Side-chain edits in an antibody Fv directed at a Neocallimastigaceae glycogen-binding domain protein

The starting design was an antibody Fv set against an AMP-activated protein kinase glycogen-binding domain-containing protein from Neocallimastigaceae. All structures and all changes in binding described here were computed, not measured.

Target sequence: MTKQQNKNLQPVLFRWKFGGKKVFLTGTFDNWQVSVPMMLDPEAPEEHIATLYLDRSKTHEFKFIVDGTWRLSADFETCDDHSGNFNNVLYPLPPQLLQHRFSHSKMNYAIPNRR

Starting design: VH: EVQLQESGPSLVKPSQTLSLTCSVTGDSITSSLWSWIRKFPGNKLEYMGYINYLGRTYYHPSLKSRISITRDTSKNQYYLQLNSVTTEDTATYYCASGASRVWGAGTTVTVSS VL: DIVLTQSPATLSVTPGDSVSLSCRASQSVNGDLHWYQQKSHESPRLLIKYATTRASGIPSRFSGSGSGTDFTLSINSVETEDFGMYFCQQFNTRLSTFGGGTKLEIK

Computed backbone of the complex, before any changes:
Amino acid sequence: MTKQQNKNLQPVLFRWKFGGKKVFLTGTFDNWQVSVPMMLDPEAPEEHIATLYLDRSKTHEFKFIVDGTWRLSADFETCDDHSGNFNNVLYPLPPQLLQHRFSHSKMNYAIPNRR
Amino acid sequence: EVQLQESGPSLVKPSQTLSLTCSVTGDSITSSLWSWIRKFPGNKLEYMGYINYLGRTYYHPSLKSRISITRDTSKNQYYLQLNSVTTEDTATYYCASGASRVWGAGTTVTVSS
Amino acid sequence: DIVLTQSPATLSVTPGDSVSLSCRASQSVNGDLHWYQQKSHESPRLLIKYATTRASGIPSRFSGSGSGTDFTLSINSVETEDFGMYFCQQFNTRLSTFGGGTKLEIK
């Protein structure tokens, strides 16, 4: 069922630029299960990256786990989860950017994902 | 590595608009948050606001009636406008990546008649 | 807005002294707090990230502790190059804020 029934699904590159040895990404997209390891970027050796395919018509909240400790990134926006916690957040893309269906070649992302 | 450099006038008259440019190299301004921060005489720092990867902004509530942060992605630059300045806006202005991970060199702006 | 209150405002010390600088937040910021050093005519320099972790290249005489609302920067055996301003910054909320700073000066 990978026939892309969700036209809003786009590749999203996450970056952690604040050091650490073992870094994970977790959020609404993995039901907070801490299931997304981040790998060192060979082109930026102190930075960790992960690419996820996310529905960019929805808000996604997330955090990083760095050497077992939960962290907000100072490079992403923060939101109140209304439970006394704060999470990093990606807001929905405008509709015109959602016109582009799944694209896997030359990942040119319009989100805080850079080299 | 990312580098940031502020440019603009060092002297602005009261009631005028302060306009500054941040030139960014080593990273794309479409990839993160990009901030303006100022340091007043007396060494107090104030986070003024940011522009995000979509070009949307968030401003310090005390400034939001006077501040505008914009960008030009083709030049990899982002800008600060602060309207209706007074002598209380005299400060050193910094651009910064993220909330303040990497800072520019800073530019001192004096507001005086 | 989260207010960060730094104390003392000024510390006058002799090289070789050990000092502690306080940063207190008006509400919990968990560990989302950085410490910066700023010397005259320079940009701020990141010293301690996430309350407790030294940034790359920072001498081991600098250390950070605390979580929640109470944070401390410690300098063991101050050196002449350490004089200057020290700031804390929180980034737990959408509006990041800075403390008022502590000036470390020679006695």
């Amino acid at each position: 069922m990978t026939k892309q029934q969700n036209k809003n699904l786009q590749p999203v590159l996450f970056r952690w630029k604040f050091g650490g040895k073992k870094v994970f990404l977790t959020g609404t997209f993995d039901n907070w299960q801490v299931s997304v390891p981040m790998m060192l970027d060979p082109e930026a050796p102190e930075e960790h990256i992960a690419t996820l395919y996310l529905d960019r018509s929805k808000t996604h909240e997330f955090k990083f786990i760095v050497d077992g400790t939960w962290r907000l990134s100072a490079d992403f926006e923060t939101c109140d989860d209304h439970s006394g916690n704060f999470n990093n957040v990606l807001y929905p893309l405008p509709p015109q950017l959602l016109q582009h269906r799944f694209s896997h070649s030359k990942m040119n992302y319009a989100i805080p994902n850079r080299r | 590595e990312v580098q940031l450099q502020e440019s603009g006038p060092s002297l602005v008259k009261p009631s005028q608009t302060l306009s500054l440019t941040c030139s960014v190299t080593g990273d794309s301004i479409t990839s993160s948050l990009w901030s303006w921060i100022r340091k007043f005489p007396g060494n107090k720092l104030e986070y003024m606001g940011y522009i995000n990867y979509l070009g949307r902004t968030y401003y310090h509530p005390s400034l939001k009636s006077r501040i505008s942060i914009t960008r030009d992605t083709s030049k990899n630059q982002y800008y600060l406008q602060l309207n209706s300045v007074t002598t209380e806006d005299t400060a050193t202005y910094y651009c910064a990546s993220g909330a303040s991970r990497v800072w520019g060199a800073g530019t001192t702006v004096t507001v005086s008649s | 807005d989260i207010v960060l209150t730094q104390s003392p405002a000024t510390l006058s010390v002799t090289p070789g002294d050990s000092v502690s600088l306080s940063c207190r937040a008006s509400q919990s910021v968990n560990g989302d707090l950085h410490w910066y050093q700023q010397k005259s005519h320079e940009s701020p320099r990141l010293l301690i990230k996430y309350a407790t972790t030294r940034a790359s290249g920072i001498p081991s005489r600098f250390s950070g502790s605390g979580s929640g609302t109470d944070f401390t920067l410690s300098i063991n055996s101050v050196e002449t190059e350490d004089f200057g301003m020290y700031f804390c910054q929180q980034f737990n909320t959408r509006l990041s804020t800075f403390g008022g700073g502590t000036k470390l000066e020679i006695k």

Numbering is sequential along each chain, not by antibody convention. Binder residues are marked VH or VL, and unmarked residues belong to the target.

The Fv sat across the target segment from Arg71 to Glu77, most of which is loop. VH Tyr50 and VH Asn52 hydrogen-bonded to Glu77, which also formed a salt bridge with VL Arg94. VH Leu33 covered Asp75 to Glu77, while VH Ala99 and VL Phe91 met Ala74. On one flank, VL Tyr50 lay against Trp16, Phe18 and Arg71, and VH Arg101 paired with Asp75 close to Lys17. Elsewhere, VH Tyr53 touched Leu90 and VL Thr93 touched Phe86. Each variant was built on the current lead, initially this design, and compared with it.

1. Against the target, the VL Phe91→Ile variant was predicted to perform better than the starting design. In CDR-L3, the phenylalanine had contacted only Ala74, whereas the isoleucine reached Leu72 as well. Its neighbour VL Asn92 gained contacts with Leu72 and Phe86 and a backbone hydrogen bond to Thr78, although VH Arg101 lost its packing against Lys17. A smaller, branched hydrophobe probably let the loop settle closer to the target. The variant became the current lead.

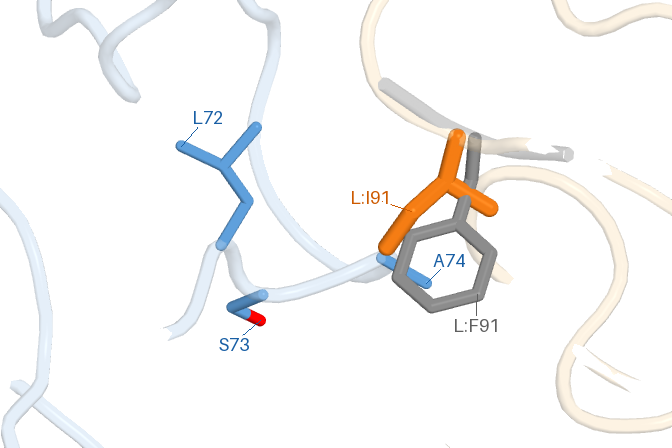
VL Phe91→Ile beside target Leu72, Ser73 and Ala74, with the old side chain in gray, the new one in orange and the target residues in blue. The close-ups each come from a single predicted structure, whose polar contacts are dashed; some don't hold up in repeat predictions, and the text doesn't count them.

2. The computed outcome of VH Tyr53→Pro/VH Gly98→Ala was a large loss of engagement. The CDR-H2 tyrosine had rested on Leu90 and hydrogen-bonded to the Tyr91 backbone, while the CDR-H3 glycine had only grazed Ala74 and Asp75. The variant could not be placed reliably, so its contacts were unknown. Proline cannot make that hydrogen bond and restricts the backbone, which may have distorted CDR-H2, but the two edits were not separated. Neither was kept.

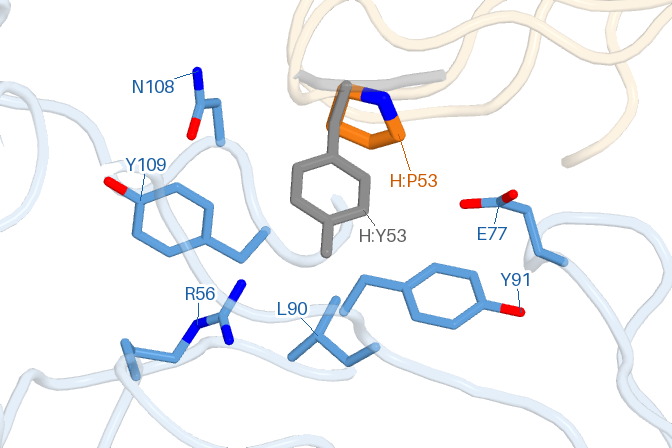
VH Tyr53→Pro, laid onto the earlier design's pose, with target Glu77, Leu90 and Tyr91.

3. Following VH Thr30→Ile/VH Ala99→Leu, the Fv was expected to bind much more weakly. In CDR-H1, the threonine had made no lasting contact, and the isoleucine merely brushed Ile111. In CDR-H3, the leucine retained the alanine's packing and backbone hydrogen bond with Ala74 but added nothing. VL Asn92, meanwhile, lost its contacts with Leu72 and Thr78. Extra bulk at the centre of the interface may have displaced CDR-L3, though a contribution from VH Ile30 could not be excluded. Both edits were dropped.

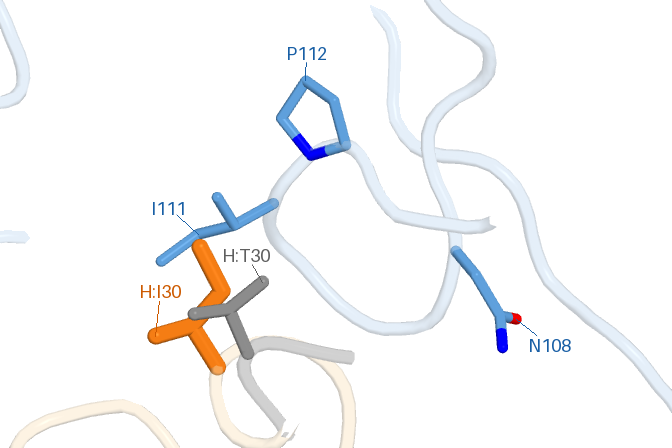
VH Thr30→Ile with target Asn108, Ile111 and Pro112.

4. For VL Tyr50→Leu, predicted affinity fell far below that of the current lead. This CDR-L2 tyrosine had contacted Trp16, Phe18, Arg71 and Leu72 and hydrogen-bonded to the Leu72 backbone. With leucine, no dependable binding arrangement emerged. Leucine is hydrophobic but has neither a flat ring nor a hydroxyl, so the patch appeared to need more than nonpolar bulk. The tyrosine was retained.

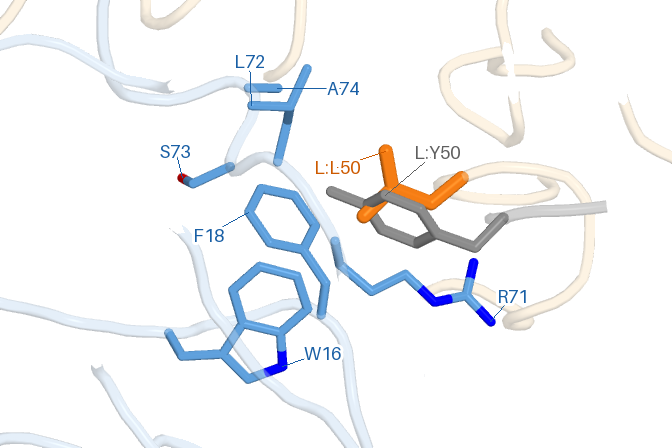
VL Tyr50→Leu among target Trp16, Phe18, Arg71 and Leu72.

5. In terms of modelled binding, the VH Ser31→Tyr/VH Arg101→His variant was improved. The CDR-H1 serine had been idle, whereas the tyrosine reached Pro112 and Arg114 near the target's C-terminus. In CDR-H3, histidine preserved the contact with Phe18 and gave up the salt bridge to Asp75, but it also removed a positive charge from beside Lys17. VH Ser32 switched its hydrogen bond from the backbone of Asp75 to the side chain, and VH Tyr53 gained Ala110 while losing its bond to Tyr91. Either the added packing or relief of repulsion could have accounted for the gain. Both edits were carried forward.

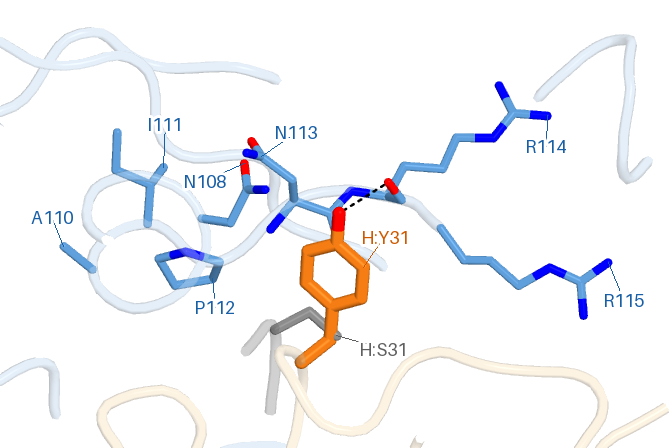
VH Ser31→Tyr beside target Ala110, Ile111, Pro112 and Arg114.

6. VH Ser28→Glu/VL Gly31→Asp was a probable impairment, according to the prediction. VH position 28, in CDR-H1, stayed clear of the target with either residue. In CDR-L1, the aspartate turned a marginal contact with Arg71 into a salt bridge, and VL Arg94 gained a hydrogen bond to Tyr91. These contacts did not explain the decline, although exposed salt bridges often repay little of their desolvation cost. The current lead stood.

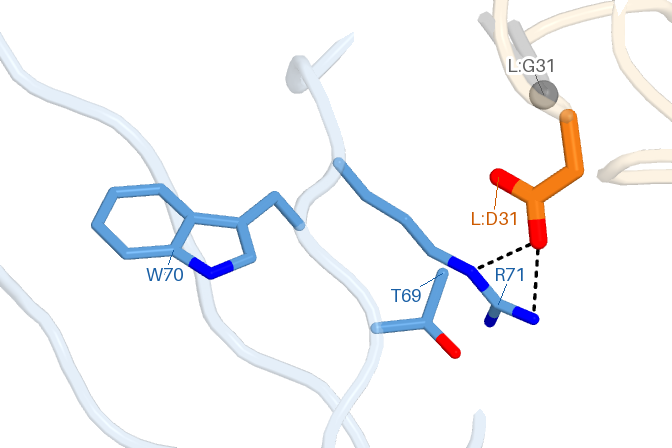
VL Gly31→Asp with target Thr69, Trp70 and Arg71.

7. The VH Gly98→Trp/VL Asn92→Ser variant was predicted to perform about on par with the current lead. Where the glycine had scarcely reached the target, tryptophan lay against Ala74, Glu77 and Thr78. The CDR-L3 serine kept the Phe86 contact and the backbone bond to Thr78 but lost Leu72, and VH Ser32 lost its bond to Asp75. Gains and losses may have cancelled. The edits were not adopted, but the room found for tryptophan argued against simple crowding by VH Ala98 in variant 2.

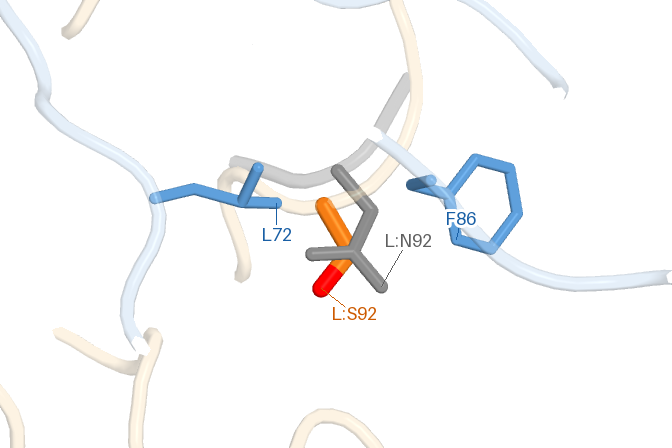
VL Asn92→Ser with target Leu72 and Phe86.

8. For VL Tyr50→Trp/VL Thr52→Arg, the modelled outcome was a severe loss. The CDR-L2 threonine had made no consistent contact, while the nearby tyrosine had been wedged among Trp16, Phe18, Arg71 and Leu72. No trustworthy complex was obtained. Tryptophan is aromatic but larger, and it lacks the hydroxyl. Together with variant 4, this suggested a site fitted closely to tyrosine, although the new arginine may also have been unfavourable near Arg71. Both edits were discarded.

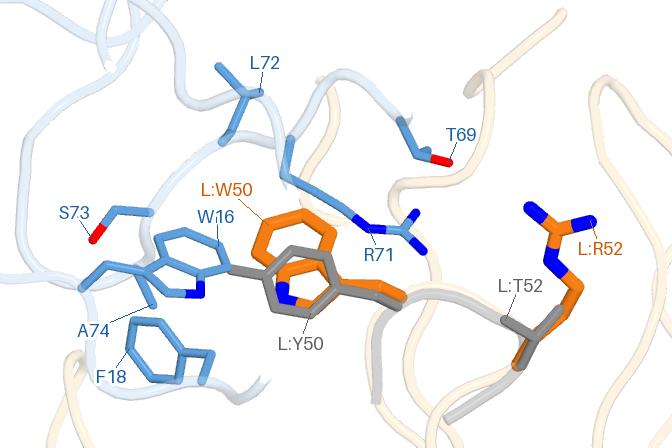
VL Tyr50→Trp/VL Thr52→Arg with target Trp16, Phe18, Thr69, Arg71 and Leu72.

9. After VH Tyr31→Ser/VL Asn92→Tyr, the Fv was predicted to bind far more weakly. Restoring the serine exchanged packing against Pro112 and Arg114 for glancing contacts with Asn108 to Ile111. VL Tyr92 still met Leu72 and Phe86, added Asn85 and hydrogen-bonded to the Gly84 backbone, but the backbone bond to Thr78 disappeared. The large ring may have pulled CDR-L3 out of register, though the cost could not be divided between the edits. Neither was retained.

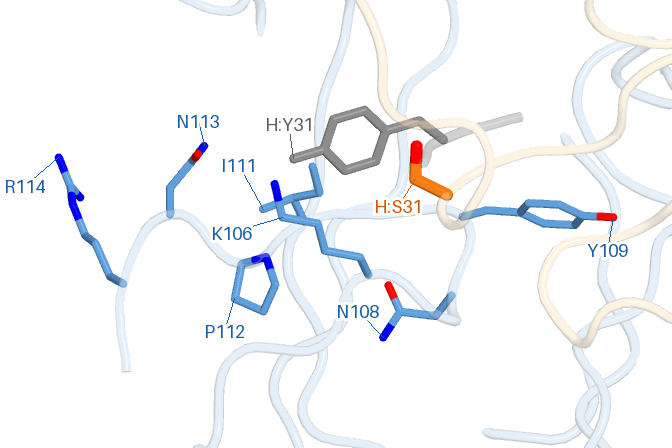
VH Tyr31→Ser with target Asn108, Tyr109, Ile111, Pro112 and Arg114.

10. With VH Leu33→Asp/VH Tyr53→Ser, computed affinity decreased sharply. The CDR-H1 leucine had covered Phe76 and Glu77, and the tyrosine had contacted Leu90 and Ala110. The variant's position on the target could not be established. The pair removed two largely nonpolar surfaces and would have put a carboxylate near Asp75 and Glu77, so lost packing and charge repulsion were both plausible causes. The current lead was unchanged.

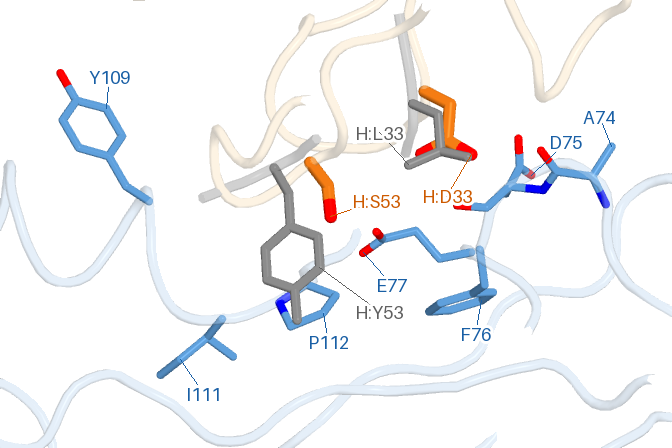
VH Leu33→Asp/VH Tyr53→Ser, laid onto the earlier design's pose, with target Asp75, Phe76, Glu77 and Tyr109.

11. Predicted binding of the VL Lys49→Leu/VL Asn92→Val variant was improved. At framework position VL 49, leucine kept the lysine's contact with Phe18 but not its hydrogen bond to that residue's backbone. Valine preserved the asparagine's contacts with Leu72 and Phe86 and the backbone bond to Thr78. VH Tyr53 regained its bond to Tyr91, and VH Ser32 returned to the Asp75 backbone. Both edits set nonpolar side chains against nonpolar target residues, probably making burial cheaper, though neither was tested alone. This variant became the current lead.

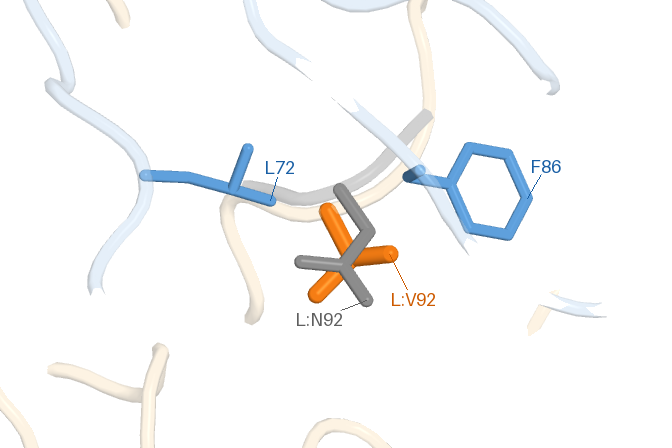
VL Asn92→Val with target Leu72 and Phe86.

12. VH Tyr31→Asn was computed to make little difference. In the new lead the tyrosine had lain against Lys106, and the asparagine touched Pro112 instead. The changing partners suggested a loose, peripheral contact that did not require an aromatic ring. The edit was not carried forward.

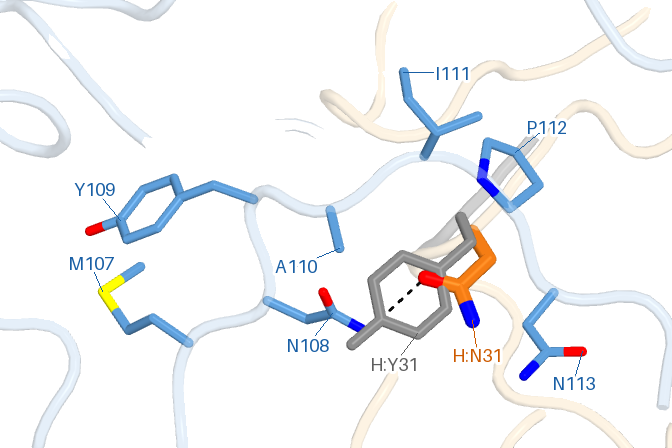
VH Tyr31→Asn beside target residues Met107 to Asn113.

13. The VH Tyr31→Asn/VH Tyr53→Arg variant was expected to perform much like the current lead. The Lys106 contact was lost, and this time the asparagine found no stable partner. The arginine gave up the tyrosine's contacts with Leu90, Tyr91 and Ala110, but lay along Phe76 and hydrogen-bonded to the Asp75 backbone. Since VH Asn31 alone had been neutral, VH position 53 appeared to accept another long side chain able to pack and donate a hydrogen bond. Neither edit was adopted.

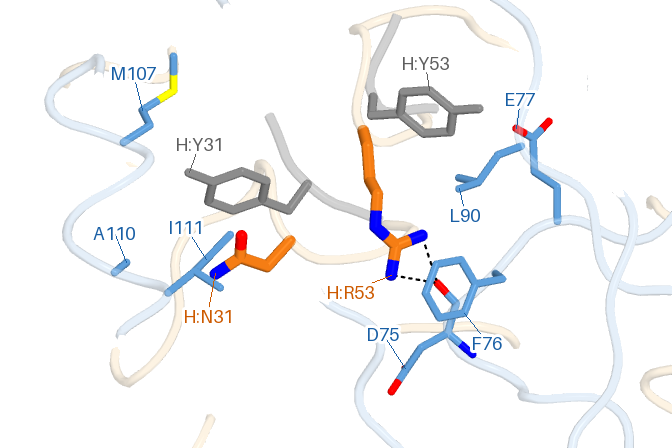
VH Tyr31→Asn/VH Tyr53→Arg with target Asp75, Phe76, Leu90 and Ala110.

14. The predicted outcome of VH Gly26→Glu/VH Tyr31→Phe was essentially no change. VH position 26, in CDR-H1, remained away from the target. The phenylalanine traded Lys106 for Asn108, Tyr109, Ile111 and Pro112, while VH His101 lost the hydrogen bond it had made to Asp75 in the current lead. Broader contact with the C-terminal stretch thus brought no evident benefit, and the edits were set aside.

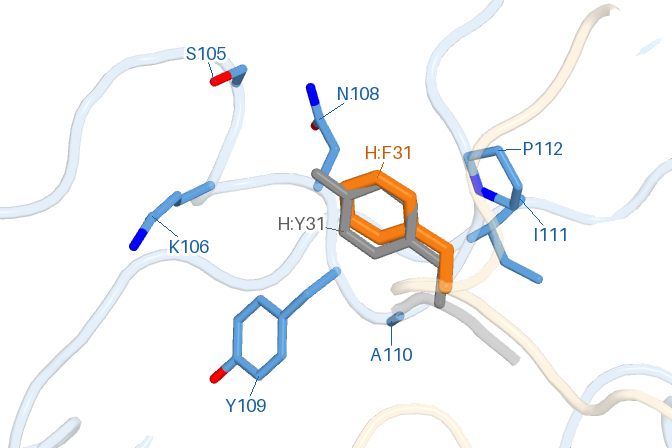
VH Tyr31→Phe with target Lys106, Asn108, Tyr109, Ile111 and Pro112.

15. Following VH Arg56→Thr, the Fv was modelled to bind about as strongly as before. The CDR-H2 arginine had only skimmed Tyr91, and the threonine made no persistent contact, so there was probably little to lose. The edit was not kept.

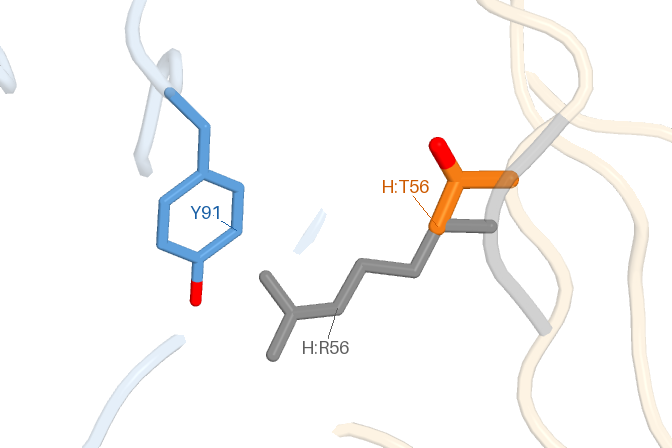
VH Arg56→Thr near target Tyr91.

The best design overall was variant 11, which carried VH Ser31→Tyr/VH Arg101→His/VL Lys49→Leu/VL Phe91→Ile/VL Asn92→Val. It was predicted to bind far better than the starting design, and its interface was modelled with confidence.

Final design: VH: EVQLQESGPSLVKPSQTLSLTCSVTGDSITYSLWSWIRKFPGNKLEYMGYINYLGRTYYHPSLKSRISITRDTSKNQYYLQLNSVTTEDTATYYCASGASHVWGAGTTVTVSS VL: DIVLTQSPATLSVTPGDSVSLSCRASQSVNGDLHWYQQKSHESPRLLILYATTRASGIPSRFSGSGSGTDFTLSINSVETEDFGMYFCQQIVTRLSTFGGGTKLEIK

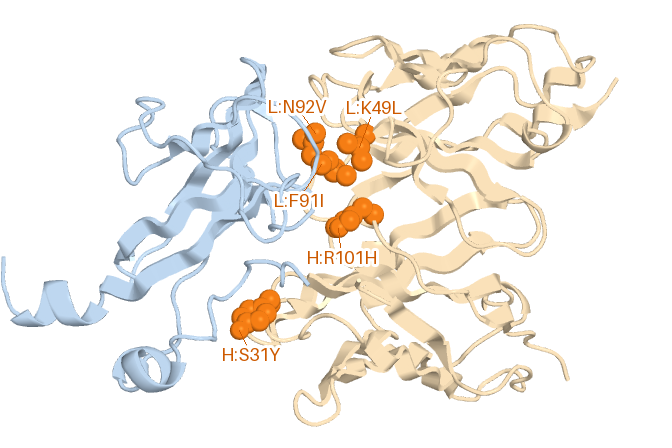
The whole final complex, with the target in pale blue, the binder in pale orange and the side chains that differ from the start as orange spheres.

Overall, the predictions favoured a binder that surrounded the Arg71 to Thr78 segment with polar partners at its centre and compact hydrophobes on its flanks. Glu77 was held throughout the leads by VH Tyr50, VH Asn52 and VL Arg94, none of which was varied. The patch formed by Trp16, Phe18, Arg71 and Leu72 gave the clearest preference, for tyrosine at VL 50, whose ring and hydroxyl both seemed useful. Ala74 was better served by isoleucine than by phenylalanine at VL 91. On the evidence of paired edits, Leu72 and Phe86 suited valine at VL 92, with the backbone bond to Thr78 intact, and Phe18 suited leucine at VL 49 and histidine at VH 101. The preferred designs also kept alanine at VH 99, leucine at VH 33 and a long hydrogen-bond donor at VH 53, whereas VH 31 and VH 56 were permissive.

The predictions disfavoured replacing VL Tyr50 and, less certainly because the edits came in pairs, adding bulk at VH 99 or VL 92, placing an acid at VH 33, or putting proline or serine at VH 53. Additional contacts at the rim, whether with Arg71 or with the C-terminal stretch, did not by themselves signal a better design.